# Side-chain replacements in a minibinder against Staphylococcus YtkD

The starting design was a 64-residue minibinder that laid two helices against the Staphylococcus nucleoside triphosphatase YtkD. All structures and binding effects described here were computed, not measured.

Target sequence: MKFTDSHHQTVVLEFKNHHDEQNGEHVLALPIYNQNLVLTRHKDRGIEFPGGKREINESSQEAVQRELYEETGSTIDALYYIAQYEVQGQSHCFKKDVYVVFVDQIEDKTYYHETYGPILTKSLDTIKDDEKSYLLNDPAILACVERMKELGFYQS

Starting design: MKTISEEIEDLIELVKRLLRQLEKLRDNGGDGDPDQIEAAAFMFPQAVRMLRRIKRRMREERRQ

Predicted complex (target, then binder):
């Protein structure tokens, strides 16, 4: 599937499963806790799904666990590799691995790095437009949320 | 903290979603999405883990 992002870059989305190779440079979590989505409020961008860049010698699954915990205090019960998408910029391309995350617990932390911590919502539609990160309106990310619903992991 | 009945309700909701996925697979037959089978195979262990957690909580509450 092909999309155009808010920076006019081509985005190529491919749905995956846990048997596929997980080789993205970035990770994105679609976390679920008690039938709610777990989002975060980025200090500069607004409300969005947790994620970030994979560190050297870190697997994609390790990266999504670390980023999710840092940004929301969430621990992981299980992961499903649902998609990979490639952002095709002018001078370079990068891939993002997308995981559905079944959250075990949400710990109350005093510091969340680049975010203000977790935000639980039953539906993305309840979030005010002026609080949404531009990433929360990204058509590739929204297609991944729809895929998560199609597979039965979540229902709004 | 959830009650045992509330945890059972969460399990019921997961099972309902899984049932709907199996019905879609049955109705679509060979034209269905193979990843729906993978997702269903992933969700069954989730249900088993939830059952085991409920069992542990029942045992703990009997000791109190």
């Amino acid at each position: 599937m092909k999309f155009t992002d808010s920076h006019h870059q081509t985005v190529v989305l491919e749905f995956k499963n846990h048997h596929d190779e997980q080789n993205g440079e970035h990770v994105l979590a679609l976390p679920i806790y008690n039938q709610n989505l777990v989002l975060t409020r980025h200090k500069d961008r607004g409300i969005e799904f947790p994620g970030g860049k994979r560190e050297i010698n870190e697997s994609s699954q390790e990266a999504v666990q670390r980023e999710l915990y840092e940004e929301t205090g969430s621990t992981i019960d299980a992961l499903y590799y649902i998609a990979q998408y490639e952002v095709q910029g002018q001078s370079h391309c990068f891939k993002k691995d997308v995981y559905v995350v079944f959250v075990d617990q949400i710990e109350d932390k005093t510091y969340y790095h680049e975010t203000y911590g977790p935000i639980l919502t039953k539906s993305l539609d309840t979030i005010k437009d002026d609080e949404k990160s531009y990433l929360l309106n990204d058509p590739a990310i929204l297609a991944c949320v729809e895929r998560m619903k199609e597979l039965g992991f979540y229902q709004s | 903290m959830k009650t045992i009945s509330e945890e059972i309700e969460d399990l019921i909701e997961l099972v309902k979603r899984l049932l709907r996925q199996l019905e879609k697979l049955r109705d679509n037959g060979g034209d269905g999405d193979p990843d729906q089978i993978e997702a269903a195979a992933f969700m069954f262990p989730q249900a088993v883990r939830m059952l085991r957690r409920i069992k542990r909580r029942m045992r703990e509450e009997r000791r109190q």

Helix 1 ran past target Q35 and the stretch from E150 to Q155. Helix 2 set A39, F42 and M43 against a largely hydrophobic surface that included the target's Y80, F102, L151 and F153. Salt bridges flanked this patch, joining binder D33 and D35 to target R147, and binder R49 to target D77. Each step began from the parent sequence, meaning the best design up to that point.

## Step 1: E13Q+Q46Y

E13 in helix 1 lay against target Q35, and Q46 in helix 2 against target F102. The prediction flagged a possible affinity gain, and both replacements entered the parent sequence. Q13 kept the same partner, while Y46 spanned target D77 and F102. The ring probably covered the strand surface better, though neither replacement was tested alone.

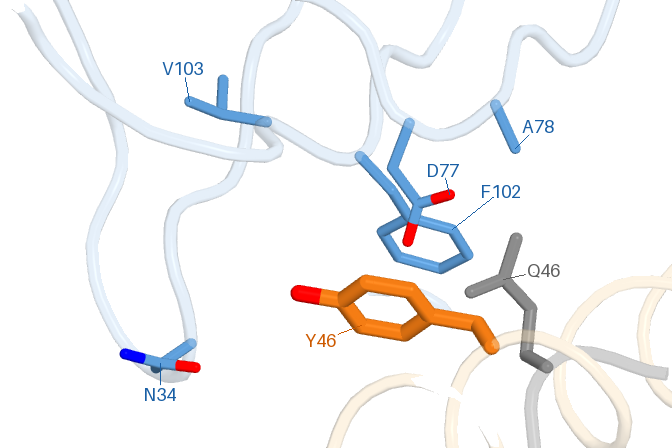
Q46Y near target D77, A78 and F102, with the old side chain gray, the new one orange and target residues blue. Each close-up shows one of several predicted models, with close polar atoms joined by dashes; the discussion ignores those that don't recur across predictions.

## Step 2: R17N

Binder R17, in helix 1, hydrogen-bonded to the target backbone at G152 and F153 and leaned on Y154. On a quick pass, R17N seemed to help predicted binding, and it was kept. Asparagine retained the bond to target G152 and settled against that residue, suggesting that a short polar side chain suited this exposed backbone.

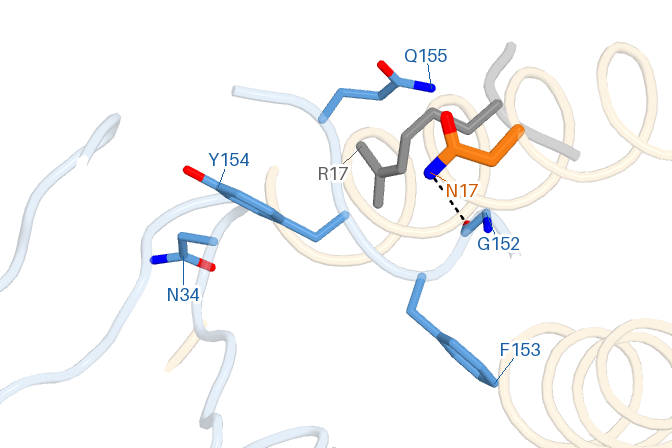
R17N beside target G152, F153 and Y154.

## Step 3: A39Y+Y46N

In helix 2, A39 sat on target L151 and F153, while Y46 touched target D77, A78 and F102. With these replacements, binding was expected to be far poorer, so the parent sequence stood. The binder could not be placed reliably. Crowding at position 39 and loss of the ring at 46 were both plausible causes.

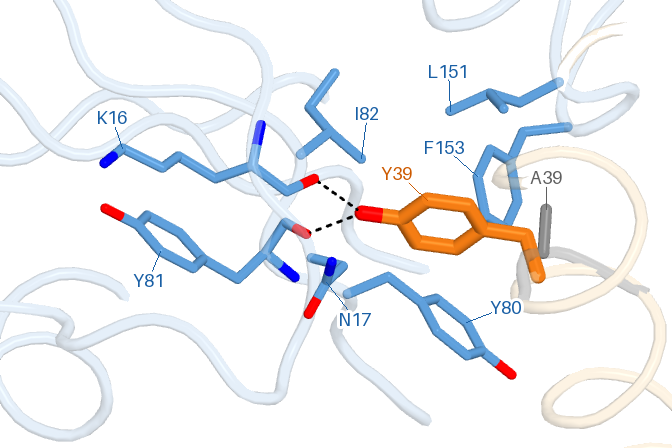
A39Y among target Y80, L151 and F153.

## Step 4: K2L

K2, in the binder's N-terminal loop, rested on target Y33. The replacement was flagged as possibly neutral for predicted affinity and was not kept. Leucine touched target Y33 and N34, but this peripheral packing apparently added little.

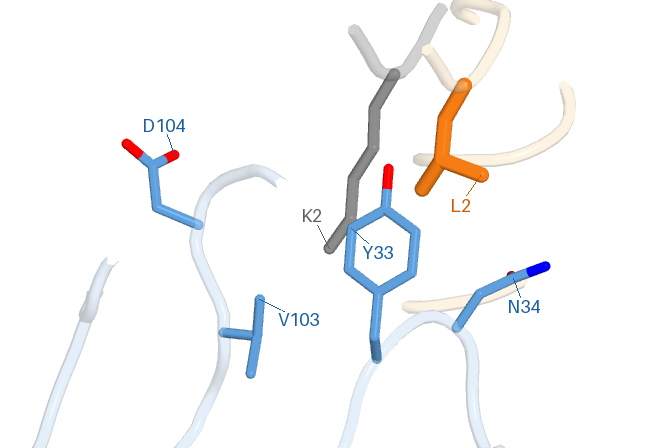
K2L next to target Y33 and N34.

## Step 5: G32A+Q36L+M43L

G32, in the connecting loop, had no stable target partner. In helix 2, Q36 grazed target E150 and L151, and M43 lay on target G152 and F153. The trio seemed to help modelled binding and was carried forward. L36 packed against target L151, and L43 against F102 and F153, while A32 remained unengaged. The leucines plausibly matched the hydrophobic patch better, but the three contributions could not be separated.

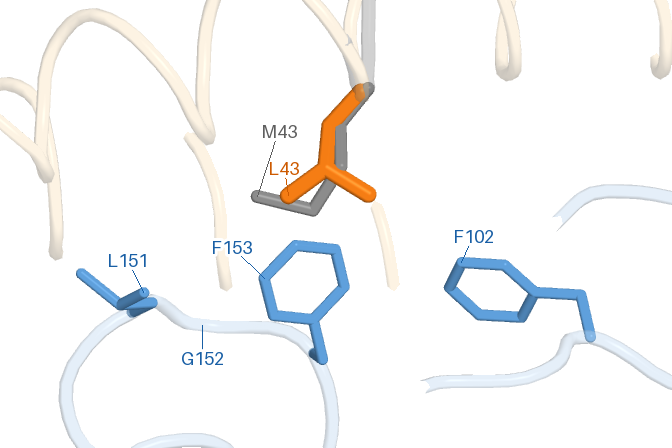
M43L with target F102, G152 and F153.

## Step 6: I37V+M50Q+R53K

Of these helix 2 residues, only R53 engaged the target steadily, through a salt bridge to D77. With all three replaced, predicted binding was poorer, and the set was dropped. V37 found no partner, Q50 hydrogen-bonded to target D77, and K53 paired with target D77 and D104. Binder Y46 and R49 lost their hydrogen bonds to D77, perhaps outweighing those additions.

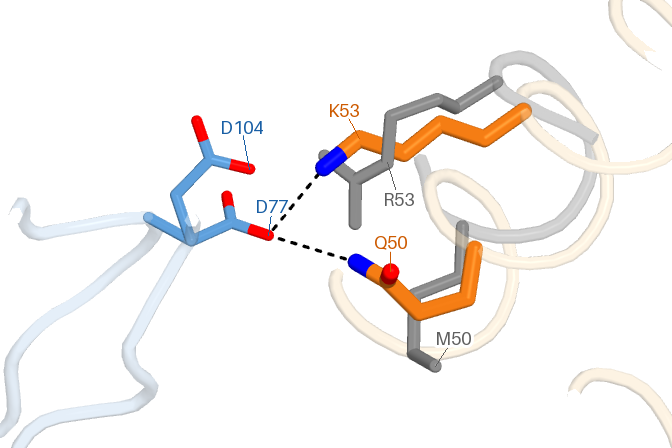
R53K and M50Q near target D77 and D104.

## Step 7: R53K

Here R53, the partner of target D77, was replaced alone. The calculation flagged a possible affinity loss, so arginine stayed. Lysine paired with target D104 instead. Since lysine also accompanied a loss when it reached both aspartates, arginine's broad guanidinium group may have offered better geometry.

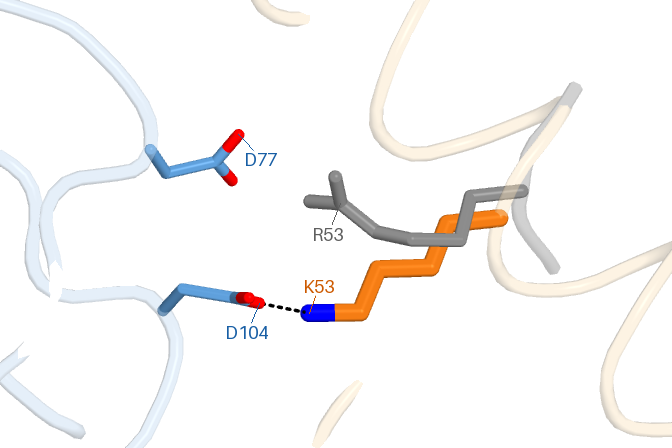
R53K with target D77 and D104.

## Step 8: E38G+L43Q

In helix 2, E38 touched the target's N17 and hydrogen-bonded to its H19, while L43 covered target F102 and F153. The pair appeared to hurt computed binding and was set aside. G38 only brushed target Y80, and Q43 kept only F153. Lost contacts, a more flexible helix and an amide on a hydrophobic surface could each have contributed.

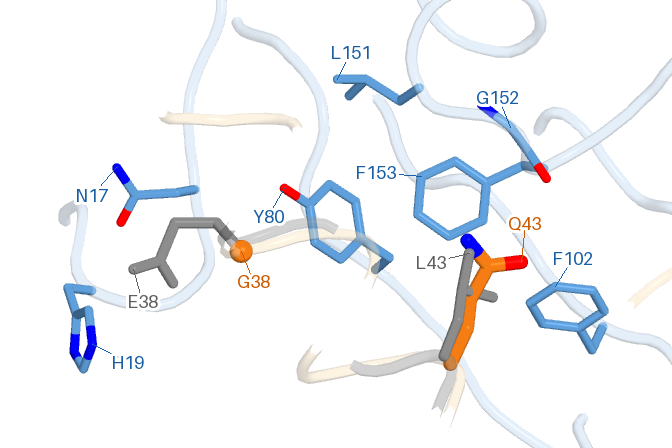
E38G and L43Q with target N17, H19, F102 and F153.

## Step 9: K2L

In the current parent sequence, loop residue K2 touched both target Y33 and N34. With leucine there, binding was expected to be comparable, and lysine was retained. L2 kept both contacts and added a hydrogen bond from its backbone to target Y33, again suggesting that extra contact here mattered little.

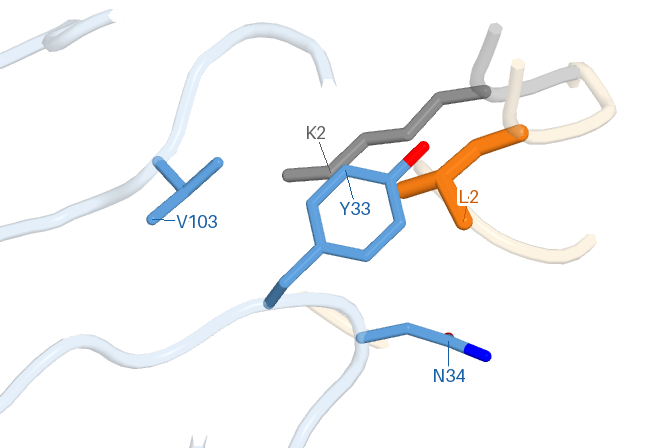
K2L beside target Y33, N34 and V103.

## Step 10: Q21R+A39R

Q21 in helix 1 hydrogen-bonded to the backbone of target E150, and A39 faced target L151 and F153. The flag was for a possibly large loss of predicted affinity, and neither replacement was kept. No dependable pose emerged, although a long, charged arginine would presumably fit badly in alanine's hydrophobic seat.

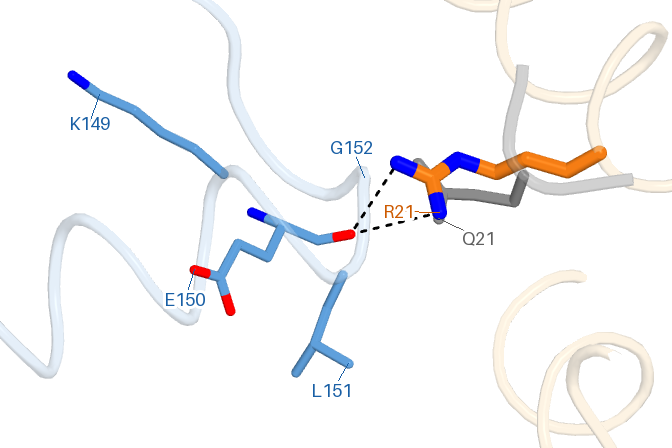
Q21R near target E150, L151 and G152.

## Step 11: F42S+Y46E

F42, midway along helix 2, contacted target A78, L79, Y80, F102 and F153; one turn along, Y46 hydrogen-bonded to target D77. Replacing both seemed to weaken modelled binding, so the rings stayed. S42 reached only target F102, and E46 brought negative charge close to D77. Lost packing and repulsion probably both played a part.

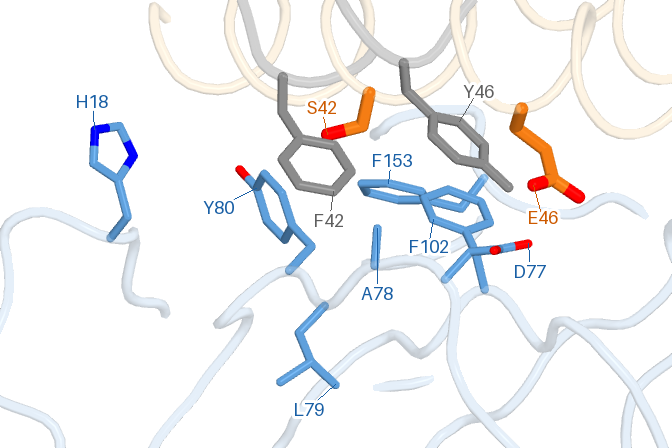
F42S and Y46E over target D77, Y80, F102 and F153.

## Step 12: R49E+R53Q

Both helix 2 arginines formed salt bridges with target D77. With them replaced, binding was predicted to be far poorer, and the parent sequence held. Neither E49 nor Q53 made a lasting target contact, consistent with positive charge anchoring this end of the helix.

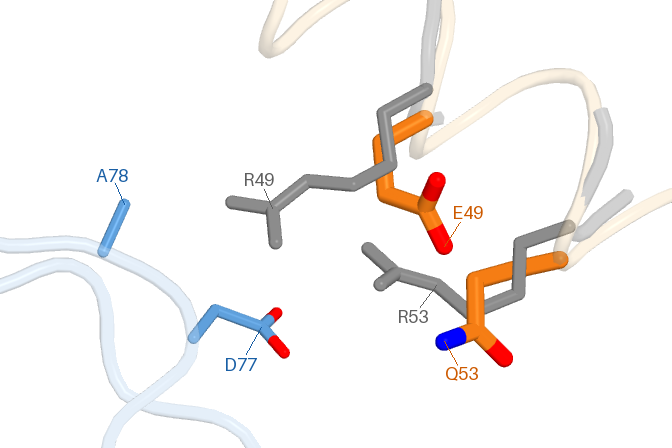
R49E and R53Q near target D77 and A78.

## Step 13: E9K

E9 in helix 1 only skimmed target Q35. The prediction flagged little apparent change in affinity, and E9K was not adopted. Lysine had no steady partner, so the position probably lay too far out for its charge to matter.

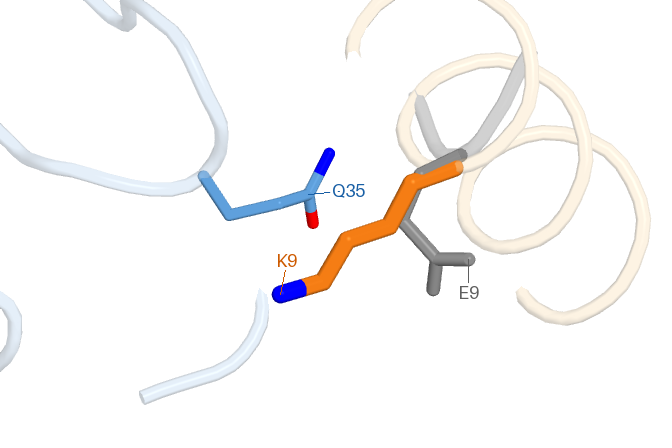
E9K near target Q35.

## Step 14: N17Q+Q21L+A39M

Binder N17 and Q21 bonded to the target backbone at G152 and E150, respectively, while A39 met target L151 and F153. The combination seemed to hurt predicted binding severely and was discarded. Q17 preserved its bond, but L21 could not. M39 extended to target Y80, and binder F42 and L43 both lost target F153, as though methionine had wedged the helix away. Its share of the loss was not isolated.

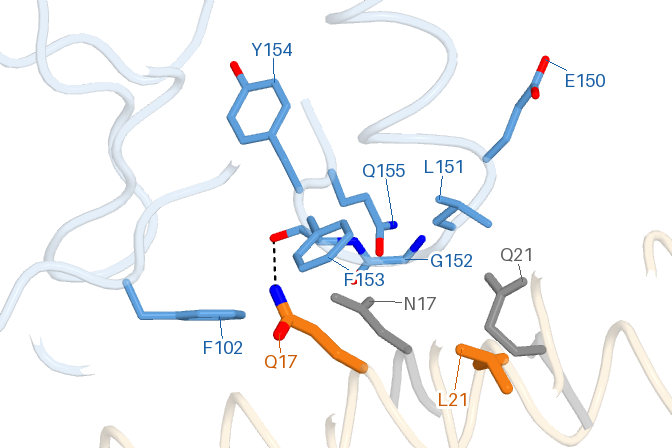
N17Q and Q21L along target E150, L151 and G152.

## Step 15: D10Y+Q13S

In helix 1, D10 hydrogen-bonded to target Q35, and Q13 rested against it. With both replaced, expected binding was poorer, and the parent sequence was unchanged. Y10 lay on target N34 and Q35 without the hydrogen bond, while S13 scarcely reached Q35. This polar loop may have favored hydrogen bonding over aromatic bulk.

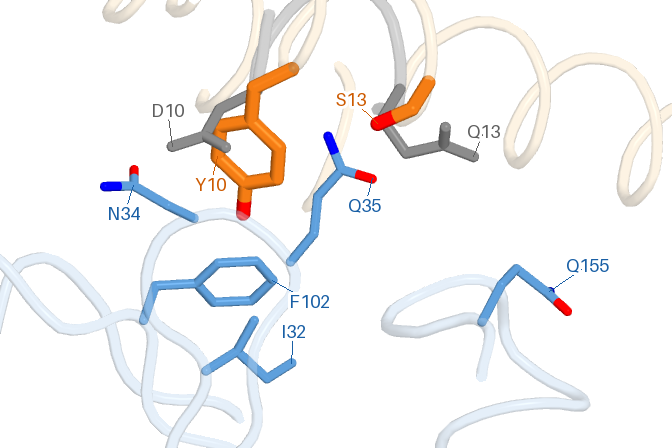
D10Y and Q13S beside target N34 and Q35.

## Step 16: A39W

A39, against target L151 and F153, was now replaced alone. The calculation flagged a potentially large affinity loss, and alanine stayed. Tryptophan touched target L151, G152 and F153, but binder L43 lost target F102 and F153, and binder K24 lost a hydrogen bond to the E150 backbone. Bulk here probably pried neighboring contacts apart, in keeping with the tyrosine, arginine and methionine variants.

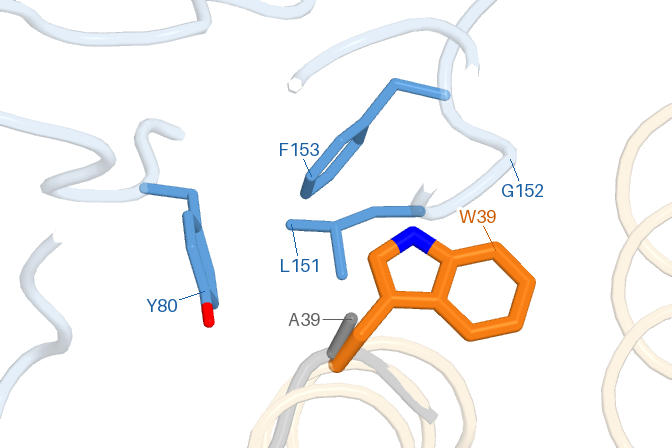
A39W among target Y80, L151, G152 and F153.

## Step 17: Q13R+D33A+F42T

Q13 touched target Q35, loop residue D33 paired with target R147, and F42 covered the central patch. These replacements appeared to hurt modelled binding badly and were not kept. R13 approached the like-charged target K122, A33 gave up the salt bridge, and T42 retained only target F102 and F153. Any of these could have contributed.

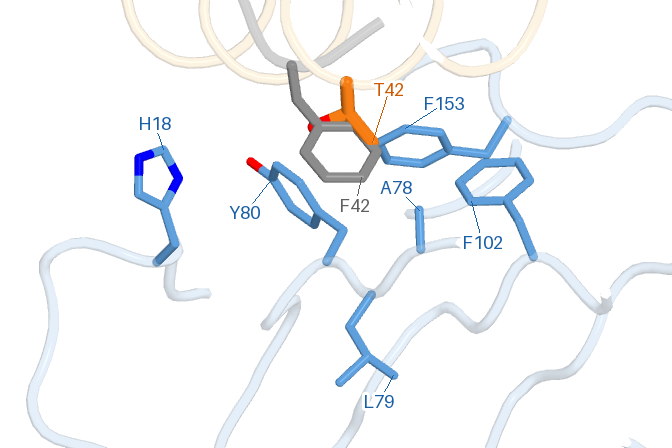
F42T with target A78, L79, Y80, F102 and F153.

## What YtkD wants from a binder

The best design emerged at step 5 and carried E13Q+R17N+G32A+Q36L+M43L+Q46Y. It was predicted to bind far better than the start, with a confidently modelled interface.

Final design: MKTISEEIEDLIQLVKNLLRQLEKLRDNGGDADPDLIEAAAFLFPYAVRMLRRIKRRMREERRQ

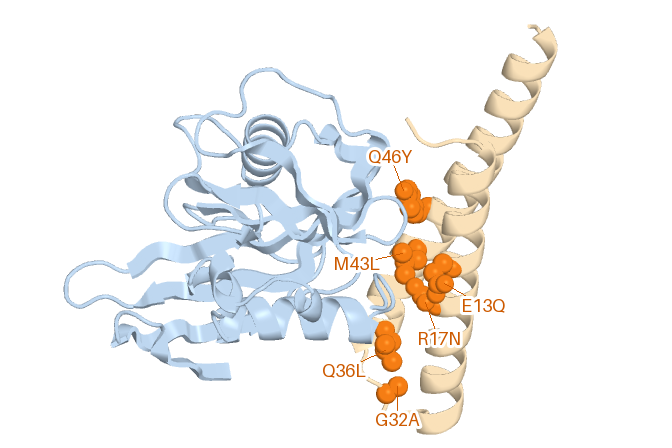
The final complex, with the target pale blue, the binder pale orange and side chains that differ from the start as orange spheres.

The predictions favored a close-fitting hydrophobic face on helix 2: aromatic F42 and Y46 over the target's strands, L36 and L43 against its L151, F102 and F153, and a small alanine at 39. Around that face, they favored binder arginines at 49 and 53 for target D77, aspartates at 33 and 35 for target R147, and glutamate at 38 for target H19. On helix 1, the preferred side chains were polar, with N17 and Q21 bonding to target backbone and D10 and Q13 meeting target Q35. Most of these preferences came from combined replacements, and binder D35 was never varied.

The predictions argued against bulk at binder position 39, lysine at 53, acidic residues near target D77, and polar replacements at 42 or 43. The replacements tried at binder positions 2 and 9 made little predicted difference.